# A helical minibinder at the surface of a Nitrospiraceae phosphoesterase

The surface that the binder covers on this phosphoesterase from Nitrospiraceae is a patch of nonpolar side chains on helices, bordered by arginines and by loops bearing aspartates. The 63-residue minibinder lays its first two helices across it. All structures and outcomes here come from computation, and none from experiment.

Target sequence: MLIGIMSDTHDHLDNMRKACALFAAQNVQHILHAGDFASPFTYRVLKDFQGGFTAIFGNNDGDRVLIKQMYGDSVHAQPYAFTLGDRRIVMMHEHHVVDALAASGMYDLVVYGHTHEAVIKRVGGTLVVNPGEVCGWLHGKPSVALVDLATMQAEIKPIV

Starting binder: NRKEEDLDWFYEFFKKFAVQNPRNWRELRKHLRRMLRYYGVEDVEEVLEALEREVDEEIRRRQ

Predicted starting complex, target first:
């Protein structure tokens, strides 16, 4: 199962469209969103994705009631642990406890956001991914990540 | 064009939500203002006021 990971979209609908087009071209079956949407207006773009969708709230998601109404059971409070493609996954927007989560031995994949910096690293048997920022406003390098849950290989993809 | 289509969608979404939630749309208004500014809409406050009048009018019709 190939998954697409995005974070820190901050209402940048044009870059979100580009990210979704990249995911569709790669036959991504499930999107993970690691938080900071930042509003229910993002649903304009994400409503058309035909695969699975799982998300968490970030620190800048101030309209959580409306986001919950639009995205339903797909959006959760951080941290959120779940199973997908036989992999144990935890999503945590803020970075402070990510290394502890990865070192715990409880997860195959730790996904985070917040820092806007793309990261792929391994801590023991755990893959750690920050997809970077979709919005591109903080560092000027908009990106997403692809992860193959069968092989646990990850790749950062620039949004161009 | 896509900019106009996005704006139309934002206006309809805002109006639908505000009519259904007349006491709880303040945060959505803030997000809409930011989106309108990003899209380069002139007279953003005038647009917001007109949308709010439409919302008030529709709420009254449903009473």
């Amino acid at each position: 199962m190939l998954i697409g990971i995005m974070s820190d979209t901050h209402d940048h609908l044009d870059n979100m469209r580009k990210a979704c087009a990249l995911f569709a071209a790669q036959n991504v079956q499930h999107i993970l969103h690691a938080g900071d949407f930042a509003s229910p207006f993002t649903y304009r773009v994400l409503k058309d994705f035909q695969g699975g969708f799982t998300a968490i709230f970030g620190n800048n998601d101030g309209d959580r009631v409306l986001i919950k109404q639009m995205y339903g059971d797909s959006v959760h409070a951080q941290p959120y642990a779940f199973t997908l493609g036989d992999r144990r996954i935890v999503m945590m927007h803020e970075h402070h406890v990510v290394d502890a989560l990865a070192a715990s031995g409880m997860y195959d994949l730790v996904v985070y956001g917040h820092t806007h910096e793309a990261v792929i690293k391994r801590v023991g048997g755990t893959l750690v991914v920050n997809p970077g920022e979709v919005c591109g406003w903080l560092h000027g390098k908009p990106s997403v990540a692809l992860v193959d849950l069968a092989t646990m290989q990850a790749e950062i993809k620039p949004i161009v | 064009n896509r900019k106009e289509e996005d704006l139309d969608w934002f206006y309809e979404f805002f109006k639908k939500f505000a009519v259904q939630n007349p006491r709880n749309w303040r945060e959505l208004r803030k997000h809409l203002r930011r989106m309108l500014r990003y899209y380069g809409v002139e007279d953003v406050e005038e647009v917001l006021e007109a949308l709010e009048r439409e919302v008030d009018e529709e709420i009254r019709r449903r009473q």

Each round makes one or more replacements in the current lead, the best binder so far, and is compared with it.

## Helix 1 and the nonpolar patch

Round 1 tests Phe10Met, at a helix 1 ring that rests on target Leu13 and Phe41. The variant ranks better and becomes the current lead. Met10 keeps only the Phe41 contact, while binder Tyr38 gains a hydrogen bond to target His12. A flexible side chain may let the helices settle more comfortably.

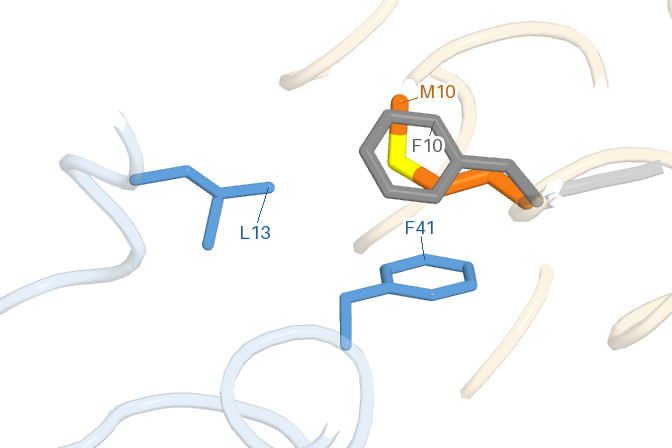
Phe10Met beside target Leu13 and Phe41, with the old side chain gray, the new one orange and target residues blue. The close-ups each come from a single predicted structure, whose polar contacts are dashed; some don't hold up in repeat predictions, and the text doesn't count them.

Round 2 introduces Arg2Ala/Trp9Leu. Binder Arg2 lies against target Arg17 despite their like charges, and Trp9 covers target Phe41 and Arg44. Predicted affinity decreases sharply, and the pair is dropped. The variant cannot be placed reliably on the target. Loss of the broad indole ring is a plausible cause, though neither replacement is isolated.

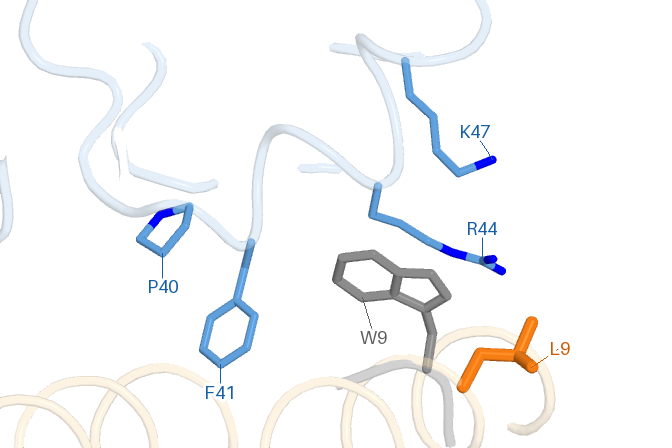
Trp9Leu, laid onto the earlier design's pose, with target Pro40, Phe41, Arg44 and Lys47.

In round 3, Phe17Leu alters a helix 1 residue that touches target Leu66. It ranks far worse than the current lead and yields no dependable binding geometry. Leucine is also nonpolar, so its shorter reach or branched shape may be responsible.

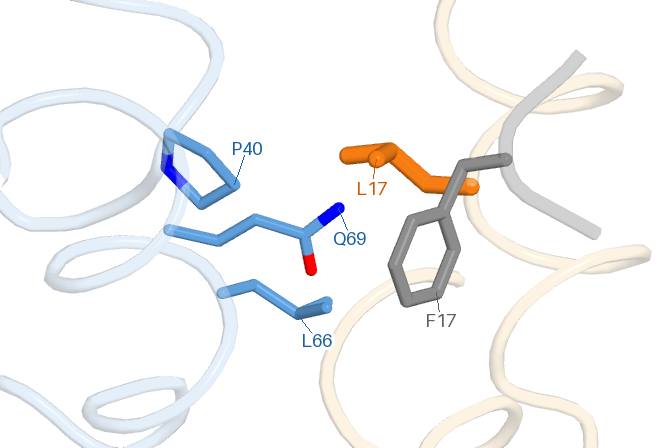
Phe17Leu with target Pro40, Leu66 and Gln69.

## The paired helices around target Phe41

Round 4 combines Arg2His/Leu32Arg/Tyr38Ile. Binder Arg2 adjoins target Arg17. On helix 2, Leu32 meets target Phe41, and Tyr38 hydrogen-bonds to target His12 and leans on Trp137. The combination underperforms heavily in silico and is discarded, its position on the target uncertain. A charge placed against Phe41 could be costly, but any of the replacements may contribute.

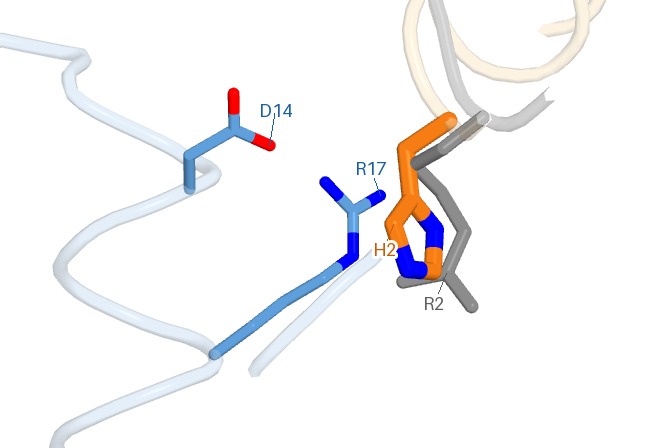
Arg2His with target Asp14 and Arg17.

Round 5 tries Arg2Glu/Leu28Ala, changing the neighbor of target Arg17 and a helix 2 leucine seated on target Pro40, Phe41 and Leu66. The variant comes out behind in the prediction, and no reliable arrangement emerges. Glutamate could in principle attract Arg17, but any such benefit may be outweighed by lost leucine packing.

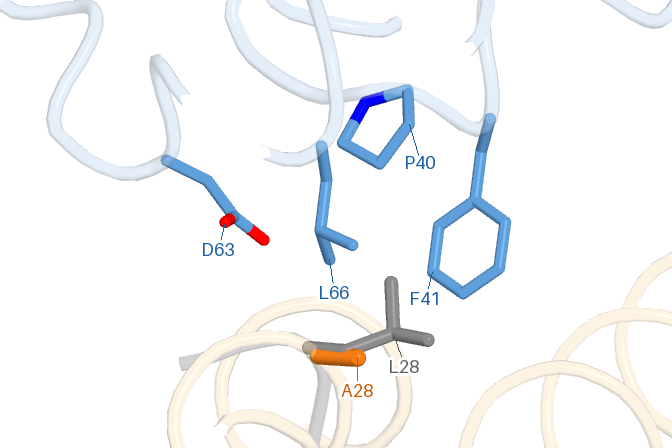
Leu28Ala with target Pro40, Phe41, Asp63 and Leu66.

Round 6 makes Phe13Gln/Met35Phe. Binder Phe13 contacts target Pro40, Phe41 and Met70, while Met35 on helix 2 contacts target Asp11 and Leu13. The pair is predicted to stabilize the complex and is carried forward. Gln13 retains only Met70, whereas Phe35 adds Phe41 to the methionine's partners. Binder Trp9 gains target Tyr43, Lys47 and Met70, although Leu28 leaves target Pro40 and Tyr38 loses its bond to target His12. Moving aromatic bulk from helix 1 to helix 2 may improve the fit around Phe41.

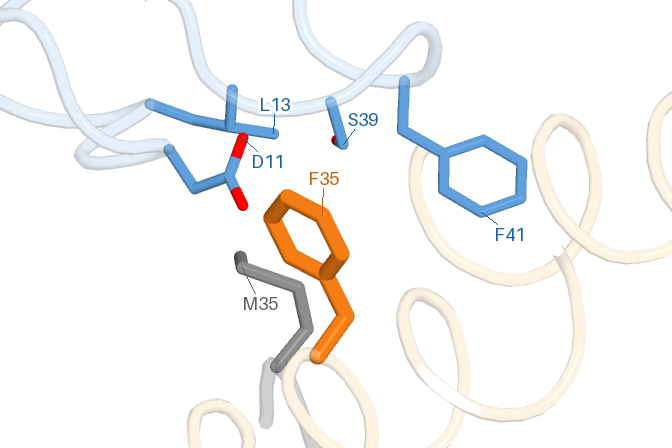
Met35Phe with target Asp11, Leu13, Ser39 and Phe41.

Round 7 applies Gln13Ile/Trp25Arg/Phe35Tyr. Binder Gln13 touches target Met70, Trp25 has no lasting target partner, and Phe35 sits on target Asp11, Leu13 and Phe41. Predicted affinity is essentially unchanged, so the current lead stays. Ile13 adds target Phe41, Tyr35 hydrogen-bonds to the side chain and backbone of target Asp11, and binder Gln20 and Arg23 form polar links to target Gln69 and Asp63, respectively. The cost of stripping water from polar groups may offset these gains.

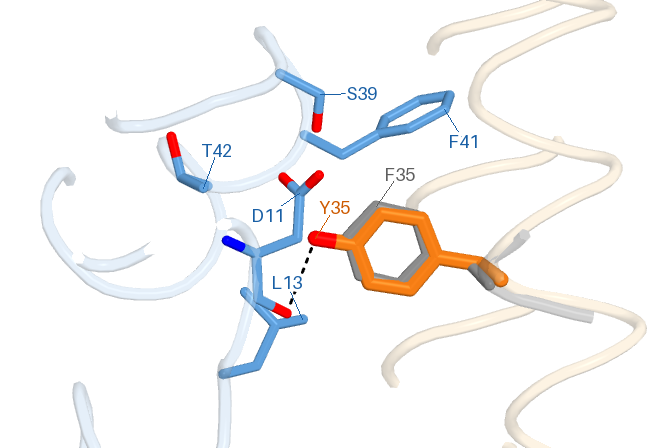
Phe35Tyr with target Asp11, Leu13, Ser39, Phe41 and Thr42.

Round 8 tests His31Gln alone, where helix 2 meets target Ser39 and Phe41. It ranks worse and is set aside. Gln31 touches the same residues, so the contacts do not explain the decline.

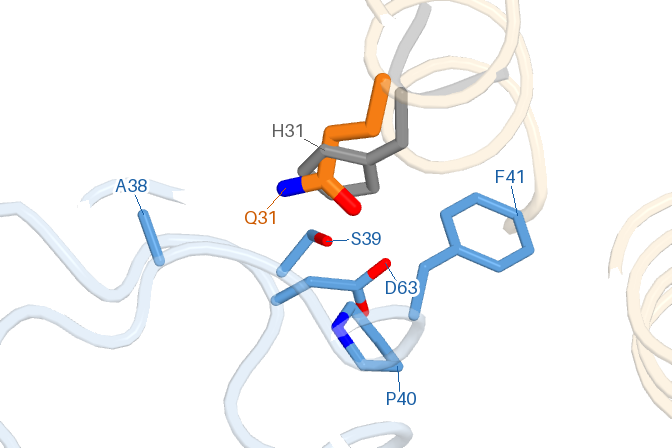
His31Gln with target Ala38, Ser39, Pro40, Phe41 and Asp63.

## The edge formed by target Asp11, Leu13 and Arg17

Round 9 pairs Arg2Ser/Phe35Tyr, replacing the arginine against target Arg17 and the ring on target Asp11, Leu13 and Phe41. The variant falls far behind the current lead in the prediction. Tyr35 again hydrogen-bonds to Asp11, but Ser2 makes no persistent contact. Because the tyrosine is tolerated in round 7, suspicion falls on the short serine, although the other replacements there could have masked a cost.

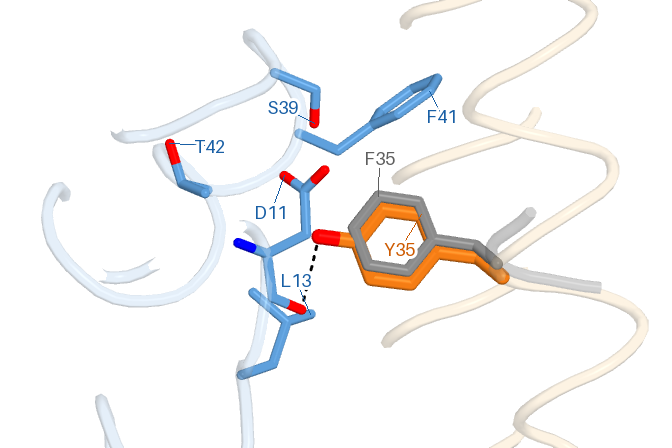
Phe35Tyr among target Asp11, Leu13, Ser39, Phe41 and Thr42.

Round 10 introduces Arg2Gln/Tyr38Met. Binder Arg2 still abuts target Arg17, and Tyr38 now hydrogen-bonds to target Asp14. Predicted affinity increases, and both replacements are kept. Gln2 stays against Arg17, while Met38 only grazes target Asp11. Keeping the contact at position 2 without the charge repulsion is a likely benefit, though the two effects are not separated.

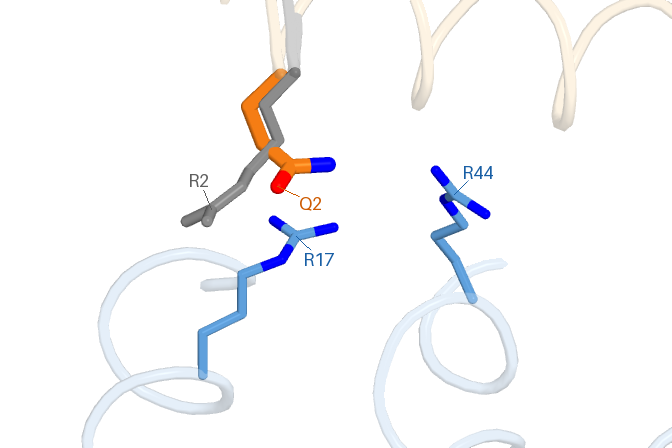
Arg2Gln with target Arg17 and Arg44.

In round 11, Met10Lys/Phe35Pro changes two binder residues that touch target Phe41, with Phe35 also covering target Asp11 and Leu13. The pair is predicted to destabilize the complex greatly and is rejected. No trustworthy placement is found. Lysine brings charge to a nonpolar site and proline tends to break helices, so either could be responsible.

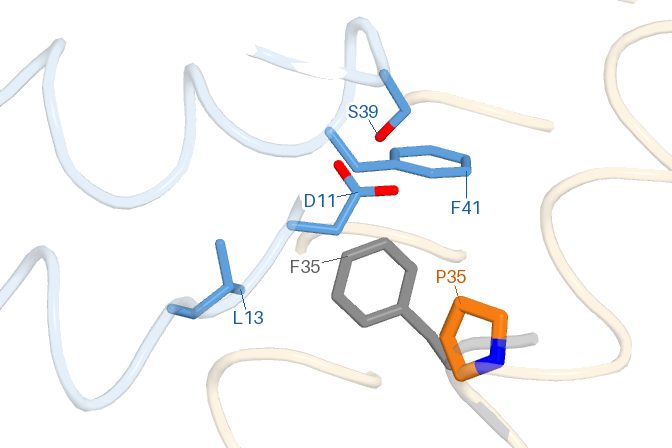
Phe35Pro, laid onto the earlier design's pose, with target Asp11, Leu13, Ser39 and Phe41.

Round 12 makes His31Asn/Phe35Val. Binder His31 now contacts target Ser39, Pro40 and Phe41 and hydrogen-bonds to Asp63, while Phe35 has the same partners as before. The variant underperforms the current lead in silico. Asn31 keeps only Ser39 and Phe41, and Val35 only target Asp11. Both smaller side chains appear to leave part of the surface uncovered.

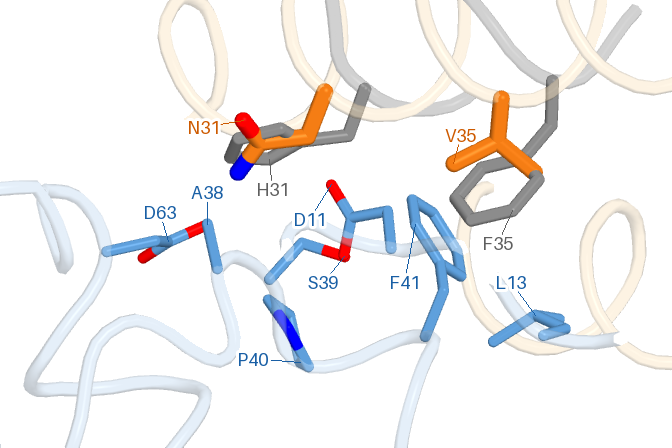
His31Asn/Phe35Val with target Asp11, Leu13, Ala38, Ser39, Pro40, Phe41 and Asp63.

## The surface around target Asp63 and Leu66

Round 13 tests Phe17Met/Trp25Met. Binder Phe17 at this stage touches target Gln69 and Met70, and Trp25 has no steady partner. The variant comes out ahead in the prediction and becomes the current lead. Met17 reaches target Leu66 as well as Gln69 and Met70, while Met25 remains unengaged. An unbranched, flexible chain may follow this surface better than the leucine of round 3, though an indirect effect of Met25 is possible.

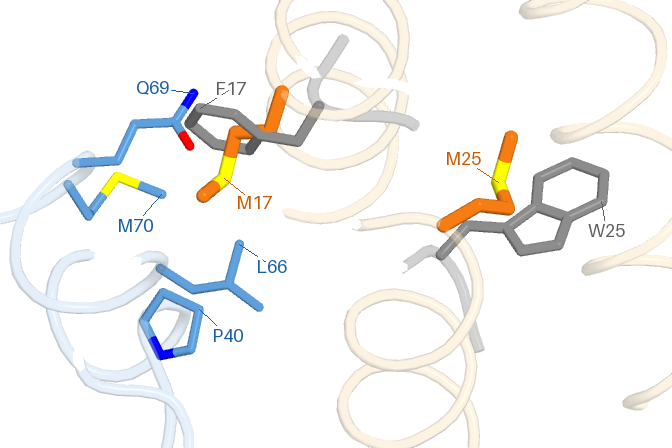
Phe17Met/Trp25Met with target Pro40, Leu66, Gln69 and Met70.

Round 14 combines Asn24His/Glu27Thr/His31Gln. Asn24, in the binder's loop, touches target Leu66. On helix 2, Glu27 sits near the like-charged target Asp63, and His31 hydrogen-bonds to that aspartate while contacting target Ser39, Pro40 and Phe41. The combination outperforms the current lead in silico and replaces it. His24 takes over the bond to Asp63 and lies against target Val65 and Leu66, Thr27 meets Asp63 and Leu66 without a charge, and Gln31 keeps Ser39 and Phe41. Binder Phe14 and Met17 also gain target Phe41. Since His31Gln alone ranks worse in round 8, the relocated bond and relieved repulsion may compensate for it here.

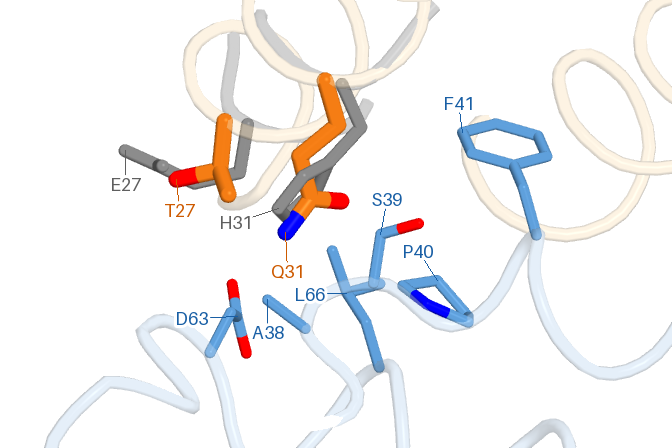
His31Gln and Glu27Thr with target Ala38, Ser39, Pro40, Phe41, Asp63 and Leu66.

Round 15 introduces Leu28Val/Arg34Glu on helix 2, where Leu28 rests on target Phe41 and Leu66 and Arg34 forms a salt bridge with target Asp11. Predicted affinity decreases steeply, and neither replacement is kept. The binding geometry is unresolved, but glutamate would be expected to repel Asp11, and valine has less reach than leucine.

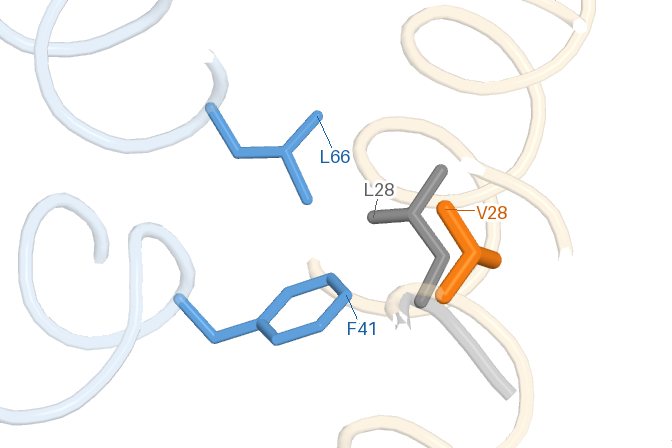
Leu28Val, laid onto the earlier design's pose, with target Phe41 and Leu66.

Round 16 applies Leu28Phe/Arg34His to the same nonpolar contact and salt bridge. The variant ranks far worse, leaving the current lead in place. Phe28 adds target Pro40, but His34 scarcely reaches target Asp11. Binder Phe14 and Met17 lose target Phe41, and Thr27 loses target Leu66. The missing salt bridge, shared with round 15, is a likely cause, and the larger ring may also displace its neighbors.

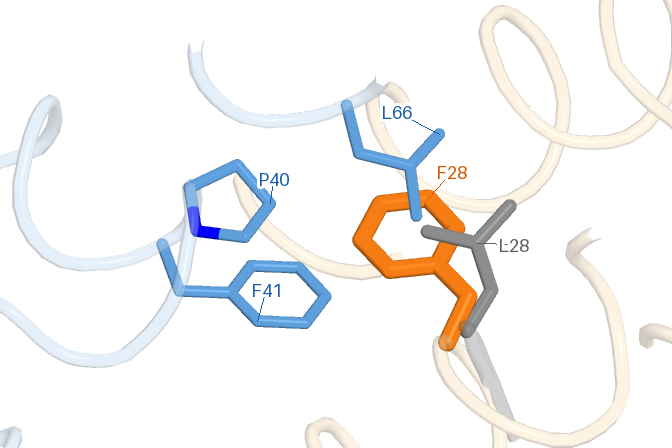
Leu28Phe with target Pro40, Phe41 and Leu66.

## The whole interface

The best design overall comes from round 14 and carries Arg2Gln/Phe10Met/Phe13Gln/Phe17Met/Asn24His/Trp25Met/Glu27Thr/His31Gln/Met35Phe/Tyr38Met. It ranks far better than the starting binder, and its interface is predicted with confidence.

Final binder: NQKEEDLDWMYEQFKKMAVQNPRHMRTLRKQLRRFLRMYGVEDVEEVLEALEREVDEEIRRRQ

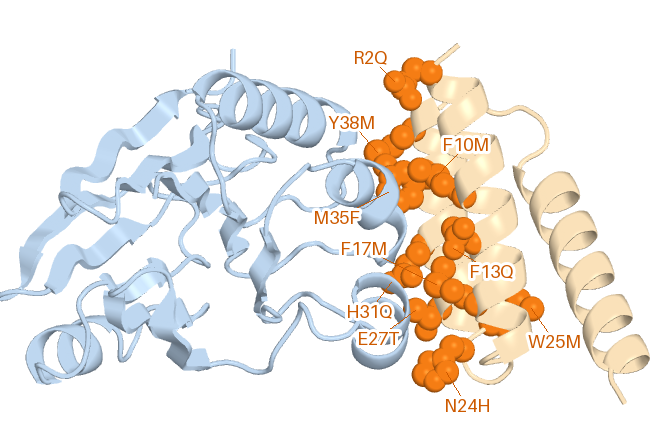
The whole final complex, with the target pale blue, the binder pale orange and side chains that differ from the start as orange spheres.

The predictions favor a binder that surrounds target Phe41 and the adjacent Leu13, Leu66 and Met70 with nonpolar side chains. In the binder, that means large rings at positions 9 and 35, flexible methionines at 10 and 17, and leucines at 28 and 32. At the edges, the favored design pairs its Arg34 with target Asp11 and its Asp6 with target Arg17 and Arg44. It also sets a long neutral side chain at position 2 against target Arg17, and offers target Asp63 a hydrogen bond from position 24 and an uncharged neighbor at 27.

The predictions disfavor leucine at binder position 17. From combined replacements, and so less certainly, they also argue against charges facing target Phe41, markedly smaller side chains at binder positions 2, 9, 28 and 35, proline within helix 2, and loss of the arginine at 34. Added hydrogen bonds do not by themselves ensure higher predicted affinity.